Scientist: The target is a DUF3846 domain-containing protein from Streptomyces.

Target sequence: MSAAFALVLRPDSSFDVIEWRSTGDTLNTLYREIDCTSIAVVDLSSEVSMWLDDEGMFKNSPVNIPALTLYAISAPVHQPYHGTAVFTGGPDARGDTTGLTLDQCRALLKLAGINAPTVPAPRAN

Starting minibinder sequence: SRFIRVEIEVEESGPEGERRYVVRIPFEVPEGERERWTAERVRENLEAALRAVEEADPRYRFRLEVEEA

This is the structural model for those sequences.
């Protein structure tokens, strides 16, 4: 399966699967999808990264319960995550942020408690 | 398959009022990880995470239920 996607997961449990090209304009994609000017990254594993608004708590954005539960199932978490989360792959050998496969996106949605038996067609970004 | 049923009752308060809802997660335990992932461990991780949110963000209160299905 091609690792050409990212998962956008929102505090209200709405989501999008988007196209993700590691050589594209990935930073502007993150700014647009998260609606922020300063991003932070949290690594779930060597294969999955979560991107968030670095200022989400300051802006009083809602806590992203689906993203929090997804991470907390695997490891202790001692801080909240706010606003829209974007999940990508990890860095490749060149340091570029890779995408996820559709199977990885489905697995993340399942772990977040979102029932999506068929993942919608990916959205262009 | 082995499932752990997670329910998180969320109370979200703010200047515009209160919102209450339930997040339900049918966490499916991977076949090779049954001894690693028990209902007790899932409860411990989630309880710590939800407590951290309550301590950091006064808008939120939670009630957690975790059990094997």
């Amino acid at each position: 399966m091609s690792a050409a996607f990212a998962l956008v997961l929102r505090p209200d449990s709405s989501f999008d699967v988007i196209e993700w090209r590691s050589t594209g304009d990935t930073l502007n994609t993150l700014y647009r999808e998260i609606d922020c000017t300063s991003i932070a990254v949290v690594d779930l594993s060597s294969e999955v990264s979560m991107w968030l608004d670095d200022e989400g708590m300051f802006k009083n954005s809602p806590v992203n319960i689906p993203a929090l539960t997804l991470y907390a199932i695997s490891a202790p978490v001692h801080q909240p995550y706010h606003g829209t989360a974007v999940f990508t792959g990890g860095p490749d050998a060149r340091g570029d942020t890779t995408g996820l496969t559709l199977d990885q996106c489905r697995a993340l949605l399942k772990l977040a408690g979102i029932n999506a038996p068929t993942v919608p067609a990916p959205r262009a970004n | 398959s082995r499932f752990i049923r997670v329910e998180i009752e969320v109370e979200e308060s703010g200047p515009e009022g209160e919102r209450r809802y339930v997040v339900r997660i049918p966490f499916e335990v991977p076949e090779g990880e049954r001894e690693r992932w028990t209902a007790e461990r899932v409860r411990e991780n989630l309880e710590a995470a939800l407590r951290a949110v309550e301590e950091a963000d006064p808008r939120y209160r939670f009630r957690l239920e975790v059990e094997e299905a």

Colleague: All structures and outcomes here come from prediction rather than measurement, so real binding may differ.

Scientist: What does A49Y do in the binder's helix?

Colleague: The mutant is expected to be a much weaker binder. Ala49 packs against the target's Leu68 and Val77, and with tyrosine there is no reliable model of the complex. The ring is probably too large for that space, so we keep alanine.

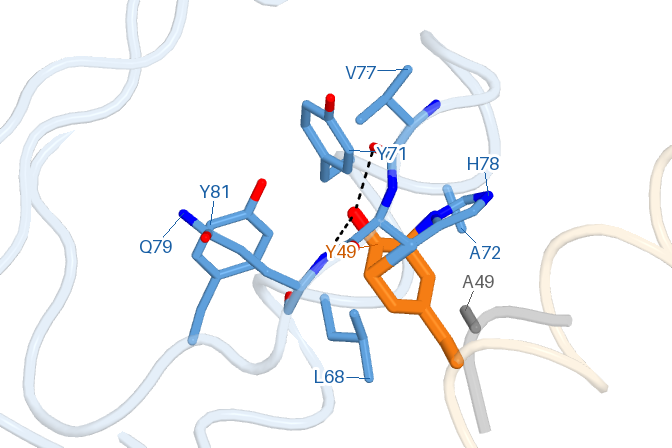
Mutation A49Y near target residues including Leu68, Ala72 and Val77, with the old side chain gray, the new one orange and the target's residues blue. Each close-up shows one of several predicted models, with close polar atoms joined by dashes; the text counts only contacts that most of the models share.

Scientist: And R59D, in a binder loop?

Colleague: Predicted affinity decreases sharply. Arg59 hydrogen-bonds to the backbone of the target's Asn60 and Ser61 and lies against Asn60. Aspartate is short, negative and unable to donate those bonds, which may be why the binder's placement becomes uncertain. Arginine stays.

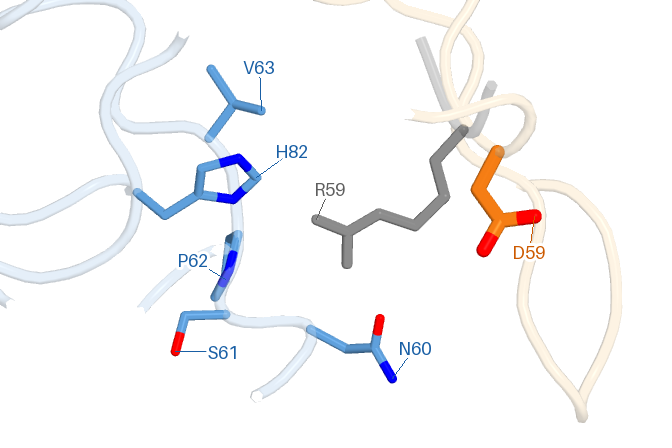
Mutation R59D with the target's Asn60, Ser61, Pro62, Val63 and His82.

Scientist: What about Y60F, on the binder's third strand?

Colleague: It underperforms badly in silico and is dropped. Tyr60 both packs against the target's Val63 and hydrogen-bonds to its backbone. Phenylalanine lacks only the hydroxyl, yet yields no dependable bound structure, suggesting that this hydrogen bond is an anchor.

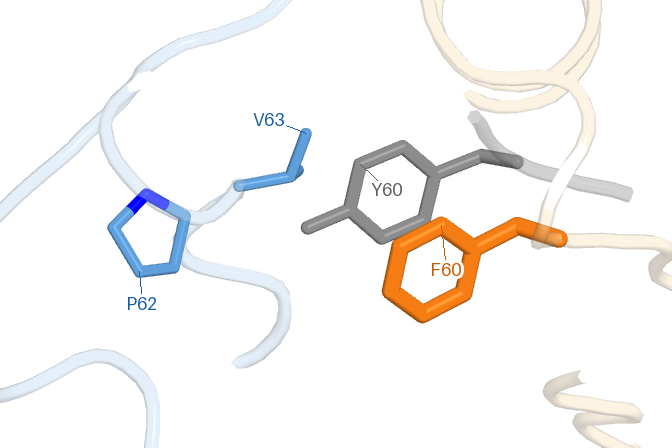
Mutation Y60F beside the target's Pro62 and Val63.

Scientist: How does V53L fare in the helix?

Colleague: Predicted affinity decreases, so valine remains. Val53 sits against the target's Val63, Leu68 and Pro80. Leucine keeps Val63 and Pro80 but loses Leu68, as does the binder's Ala49, although the binder's Leu46 picks up the target's Ala72. The longer side chain seems to shift the helix away from Leu68.

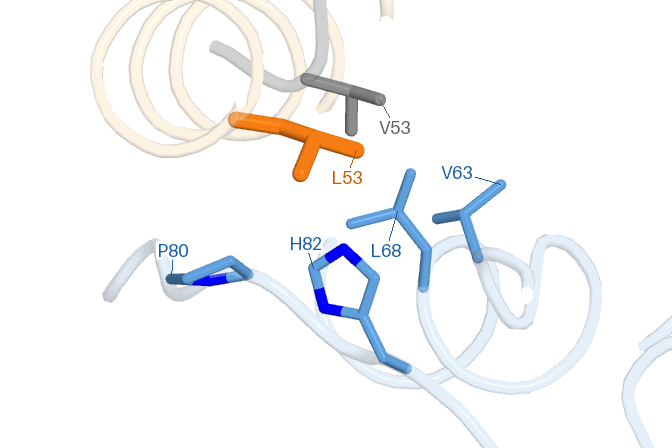
Mutation V53L among the target's Val63, Leu68, Pro80 and His82.

Scientist: And A52L, one position earlier?

Colleague: That mutant outperforms the starting sequence in silico and becomes the working design. Ala52 only grazes the target's Val77 and Pro80, whereas leucine reaches His78 and Gln79 in the same loop. It likely covers surface that alanine is too short to use.

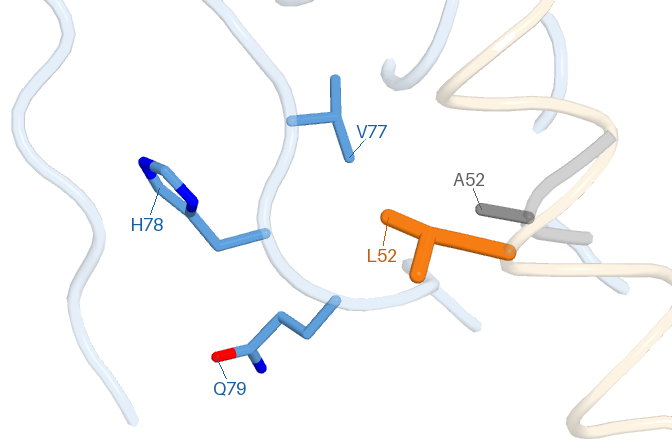
Mutation A52L with the target's Val77, His78 and Gln79.

Scientist: What happens with A49P on that background?

Colleague: We expect a far weaker binder and discard it. Proline still touches the target's Leu68 and Val77, but other contacts go: binder Leu46 with target Thr69, binder Leu52 with target His78, and the hydrogen bond from binder Asp57 to target His82. Proline lacks the backbone NH that a helix relies on, so distortion could explain losses on both sides of it.

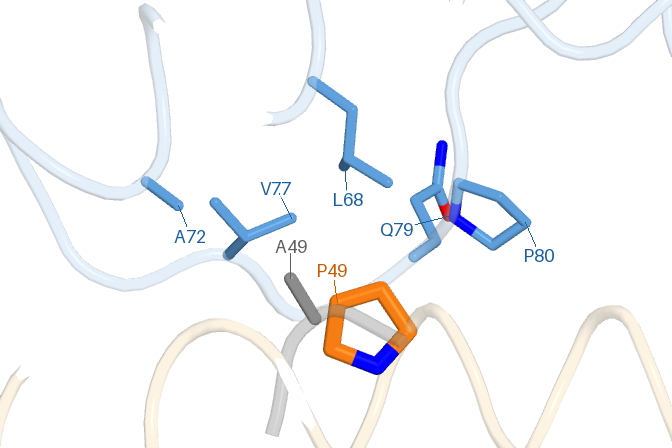
Mutation A49P near the target's Leu68, Ala72, Val77, Gln79 and Pro80.

Scientist: What about R24P, on the binder's second strand?

Colleague: Predicted affinity increases, and Pro24 joins Leu52 in the working design. Neither arginine nor proline makes a lasting contact with the target here, so the contacts don't explain the gain. Proline might restrain the strand in a useful shape, but that is conjecture.

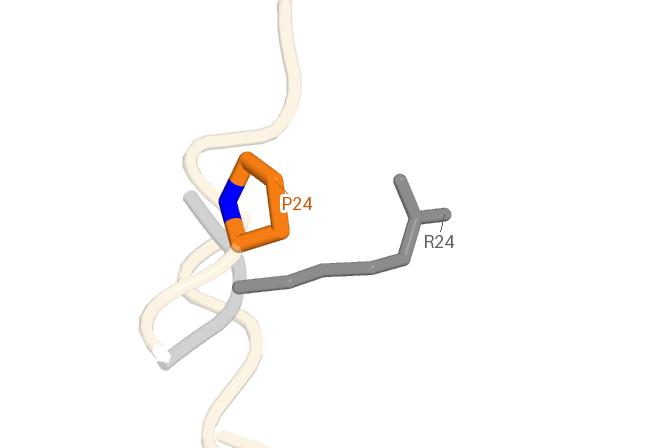
Mutation R24P, with no target residue close enough to be drawn.

Scientist: How does Y60W turn out?

Colleague: It underperforms the working design by a wide margin in silico, so we keep Tyr60. Tryptophan leaves the bound arrangement in doubt. Its ring NH can donate a hydrogen bond, but from a different position on a bulkier ring. Taken with phenylalanine, this suggests that the target's Val63 needs tyrosine's particular shape and hydroxyl.

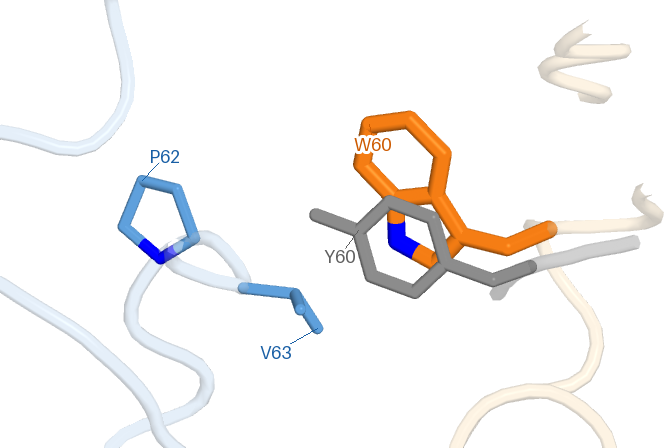
Mutation Y60W beside the target's Pro62 and Val63.

Scientist: And R59K?

Colleague: The mutant is expected to be a weaker binder and is set aside. Lysine keeps the positive charge but only brushes the target's Asn60 and Ser61, without arginine's hydrogen bonds. Charge alone appears insufficient, perhaps because arginine's broad guanidinium group can engage neighboring backbone oxygens together.

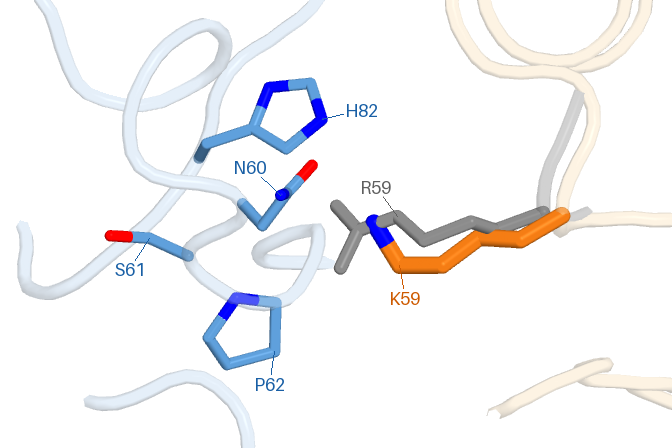
Mutation R59K with the target's Asn60, Ser61, Pro62 and His82.

Scientist: What does V42L do in the helix?

Colleague: Predicted affinity is about the same. Valine and leucine both rest against the target's Ile73, so either hydrophobic side chain seems adequate. The working design keeps valine.

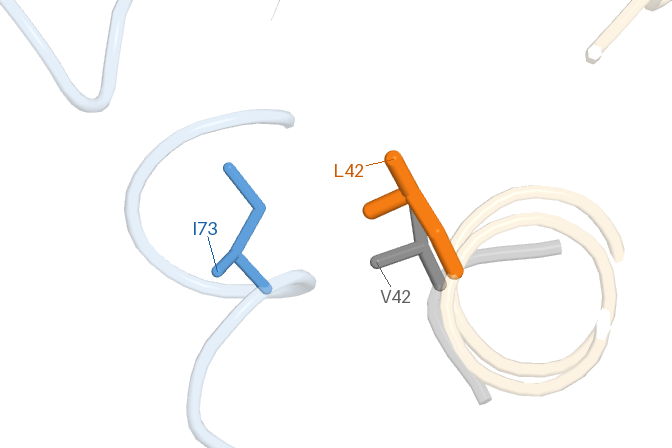
Mutation V42L next to the target's Ile73.

Scientist: And A56N, at the far end of that helix?

Colleague: It performs much like the working design in silico and isn't adopted. Asparagine lies against the target's Pro80 as alanine does, with no new hydrogen bond from its amide. The binder's Val53 loses contact with the target's Val63, at little apparent cost.

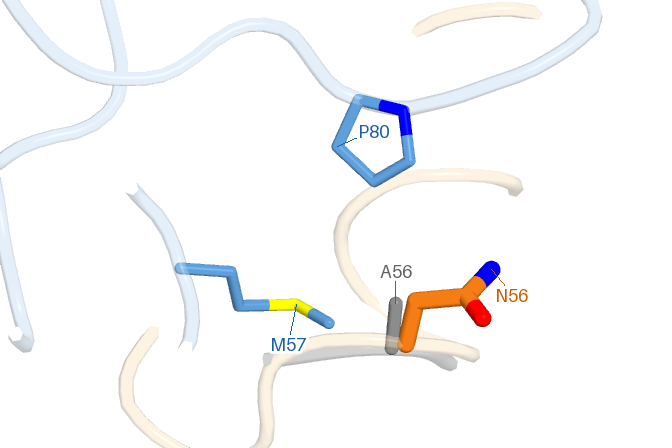
Mutation A56N with the target's Met57 and Pro80.

Scientist: What comes of A49V?

Colleague: Predicted affinity decreases, and Ala49 stays. Valine keeps the target's Leu68 and Val77 and adds Ala72, but the binder's Val53 loses Leu68. A branched side chain may prop the helix away from the surface. Together with tyrosine and proline, this points to a site suited to a small residue that favors helices.

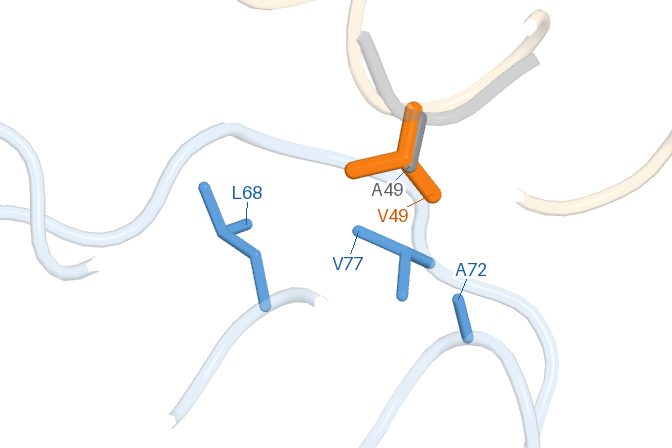
Mutation A49V among the target's Leu68, Ala72 and Val77.

Scientist: How about R36H, in the loop before the helix?

Colleague: There is no clear change in predicted affinity, so arginine stays. Arg36 just skims the target's Ser74, and histidine has no consistent contact. This position probably contributes little to the interface.

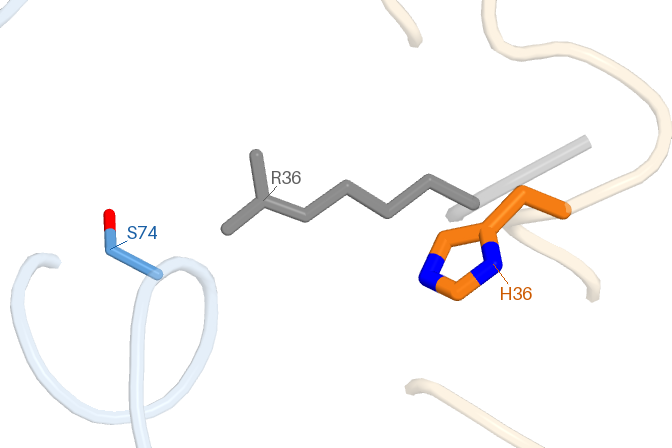
Mutation R36H near the target's Ser74.

Scientist: And A56L?

Colleague: The mutant is expected to bind about as well as the working design, which keeps alanine. Leucine adds the target's Met57 to the Pro80 contact, and binder Trp37 gains target Ser74. However, binder Leu52 loses target Pro80, and binder Val53 loses target Leu68. The gains and losses may simply cancel.

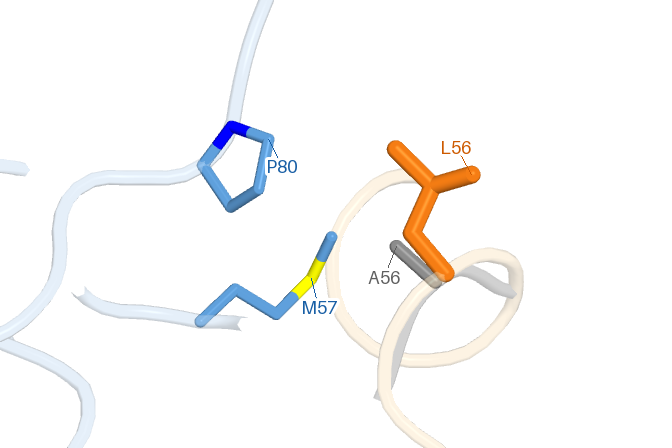
Mutation A56L with the target's Met57 and Pro80.

Scientist: What does R59E give?

Colleague: A large decrease in predicted affinity, so Arg59 is retained. No trustworthy complex emerges with glutamate. It is longer than aspartate but likewise cannot donate hydrogen bonds to the backbone of the target's Asn60 and Ser61. Negative charge facing those carbonyl oxygens could explain why both acids fare worse than lysine.

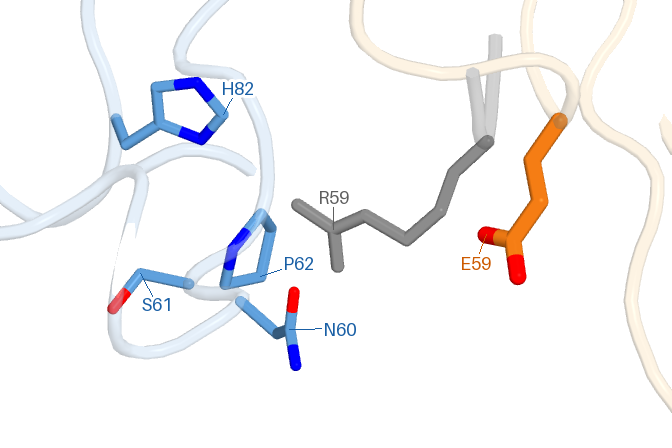
Mutation R59E with the target's Asn60, Ser61, Pro62 and His82.

Scientist: And F27M, on the second strand?

Colleague: It outperforms the working design in silico and is carried forward. Phe27 packs against the target's Thr69, Ile73, Leu111 and Ala112, while methionine keeps only Ile73 and Leu111. Elsewhere, though, binder Ile8 gains target Ile65, binder Ile25 gains target Ala112, and binder Glu28 forms a backbone-to-backbone hydrogen bond with target Lys110. The slimmer, flexible side chain may let the strands settle closer.

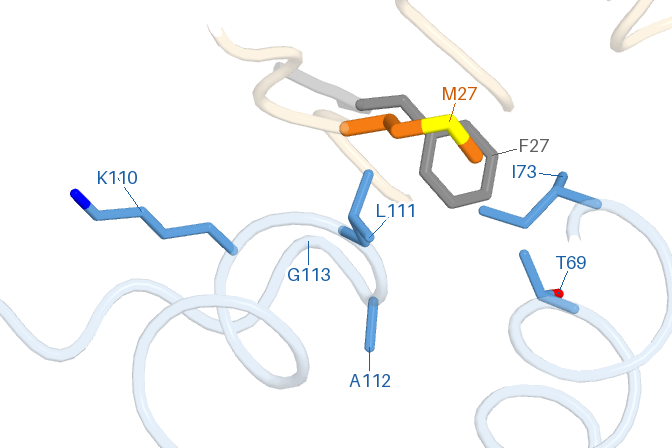
Mutation F27M among the target's Thr69, Ile73, Lys110, Leu111, Ala112 and Gly113.

Scientist: Which design comes out best overall?

Colleague: The one combining R24P, F27M and A52L. It is expected to be a much stronger binder than the starting design, and its interface is modelled with confidence.

Final sequence: SRFIRVEIEVEESGPEGERRYVVPIPMEVPEGERERWTAERVRENLEAALRLVEEADPRYRFRLEVEEA

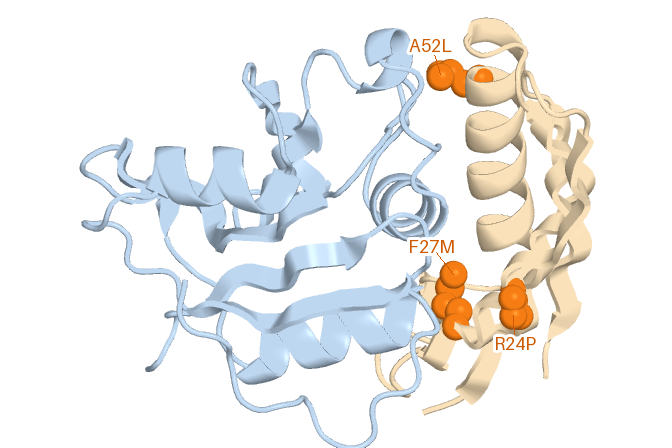
The whole final complex, with the target pale blue, the binder pale orange and the side chains that differ from the start as orange spheres.

Scientist: So what does this target want from a binder?

Colleague: The predictions favor precise hydrogen bonds to an exposed loop backbone, next to well-fitted hydrophobic packing. The binder's Arg59 serves the target's Asn60 and Ser61, and its Tyr60 serves Val63. Even similar side chains lower predicted affinity at these positions.

Along the binder's helix, they favor alanine at 49 against the target's Leu68 and Val77, compact valine at 53 against Val63, Leu68 and Pro80, and the longer leucine at 52 across the loop from Val77 to Pro80. On the second strand, they favor flexible methionine at 27 against the target's Ile73 and Leu111, and proline at 24 for reasons that remain unclear. Binder positions 36, 42 and 56 tolerate the replacements tried.

The models argue against acids at binder position 59, losing tyrosine at 60, proline at 49, and extra bulk at 49 or 53. A larger side chain appears to pay off where it reaches unused surface without pulling its neighbors off the target.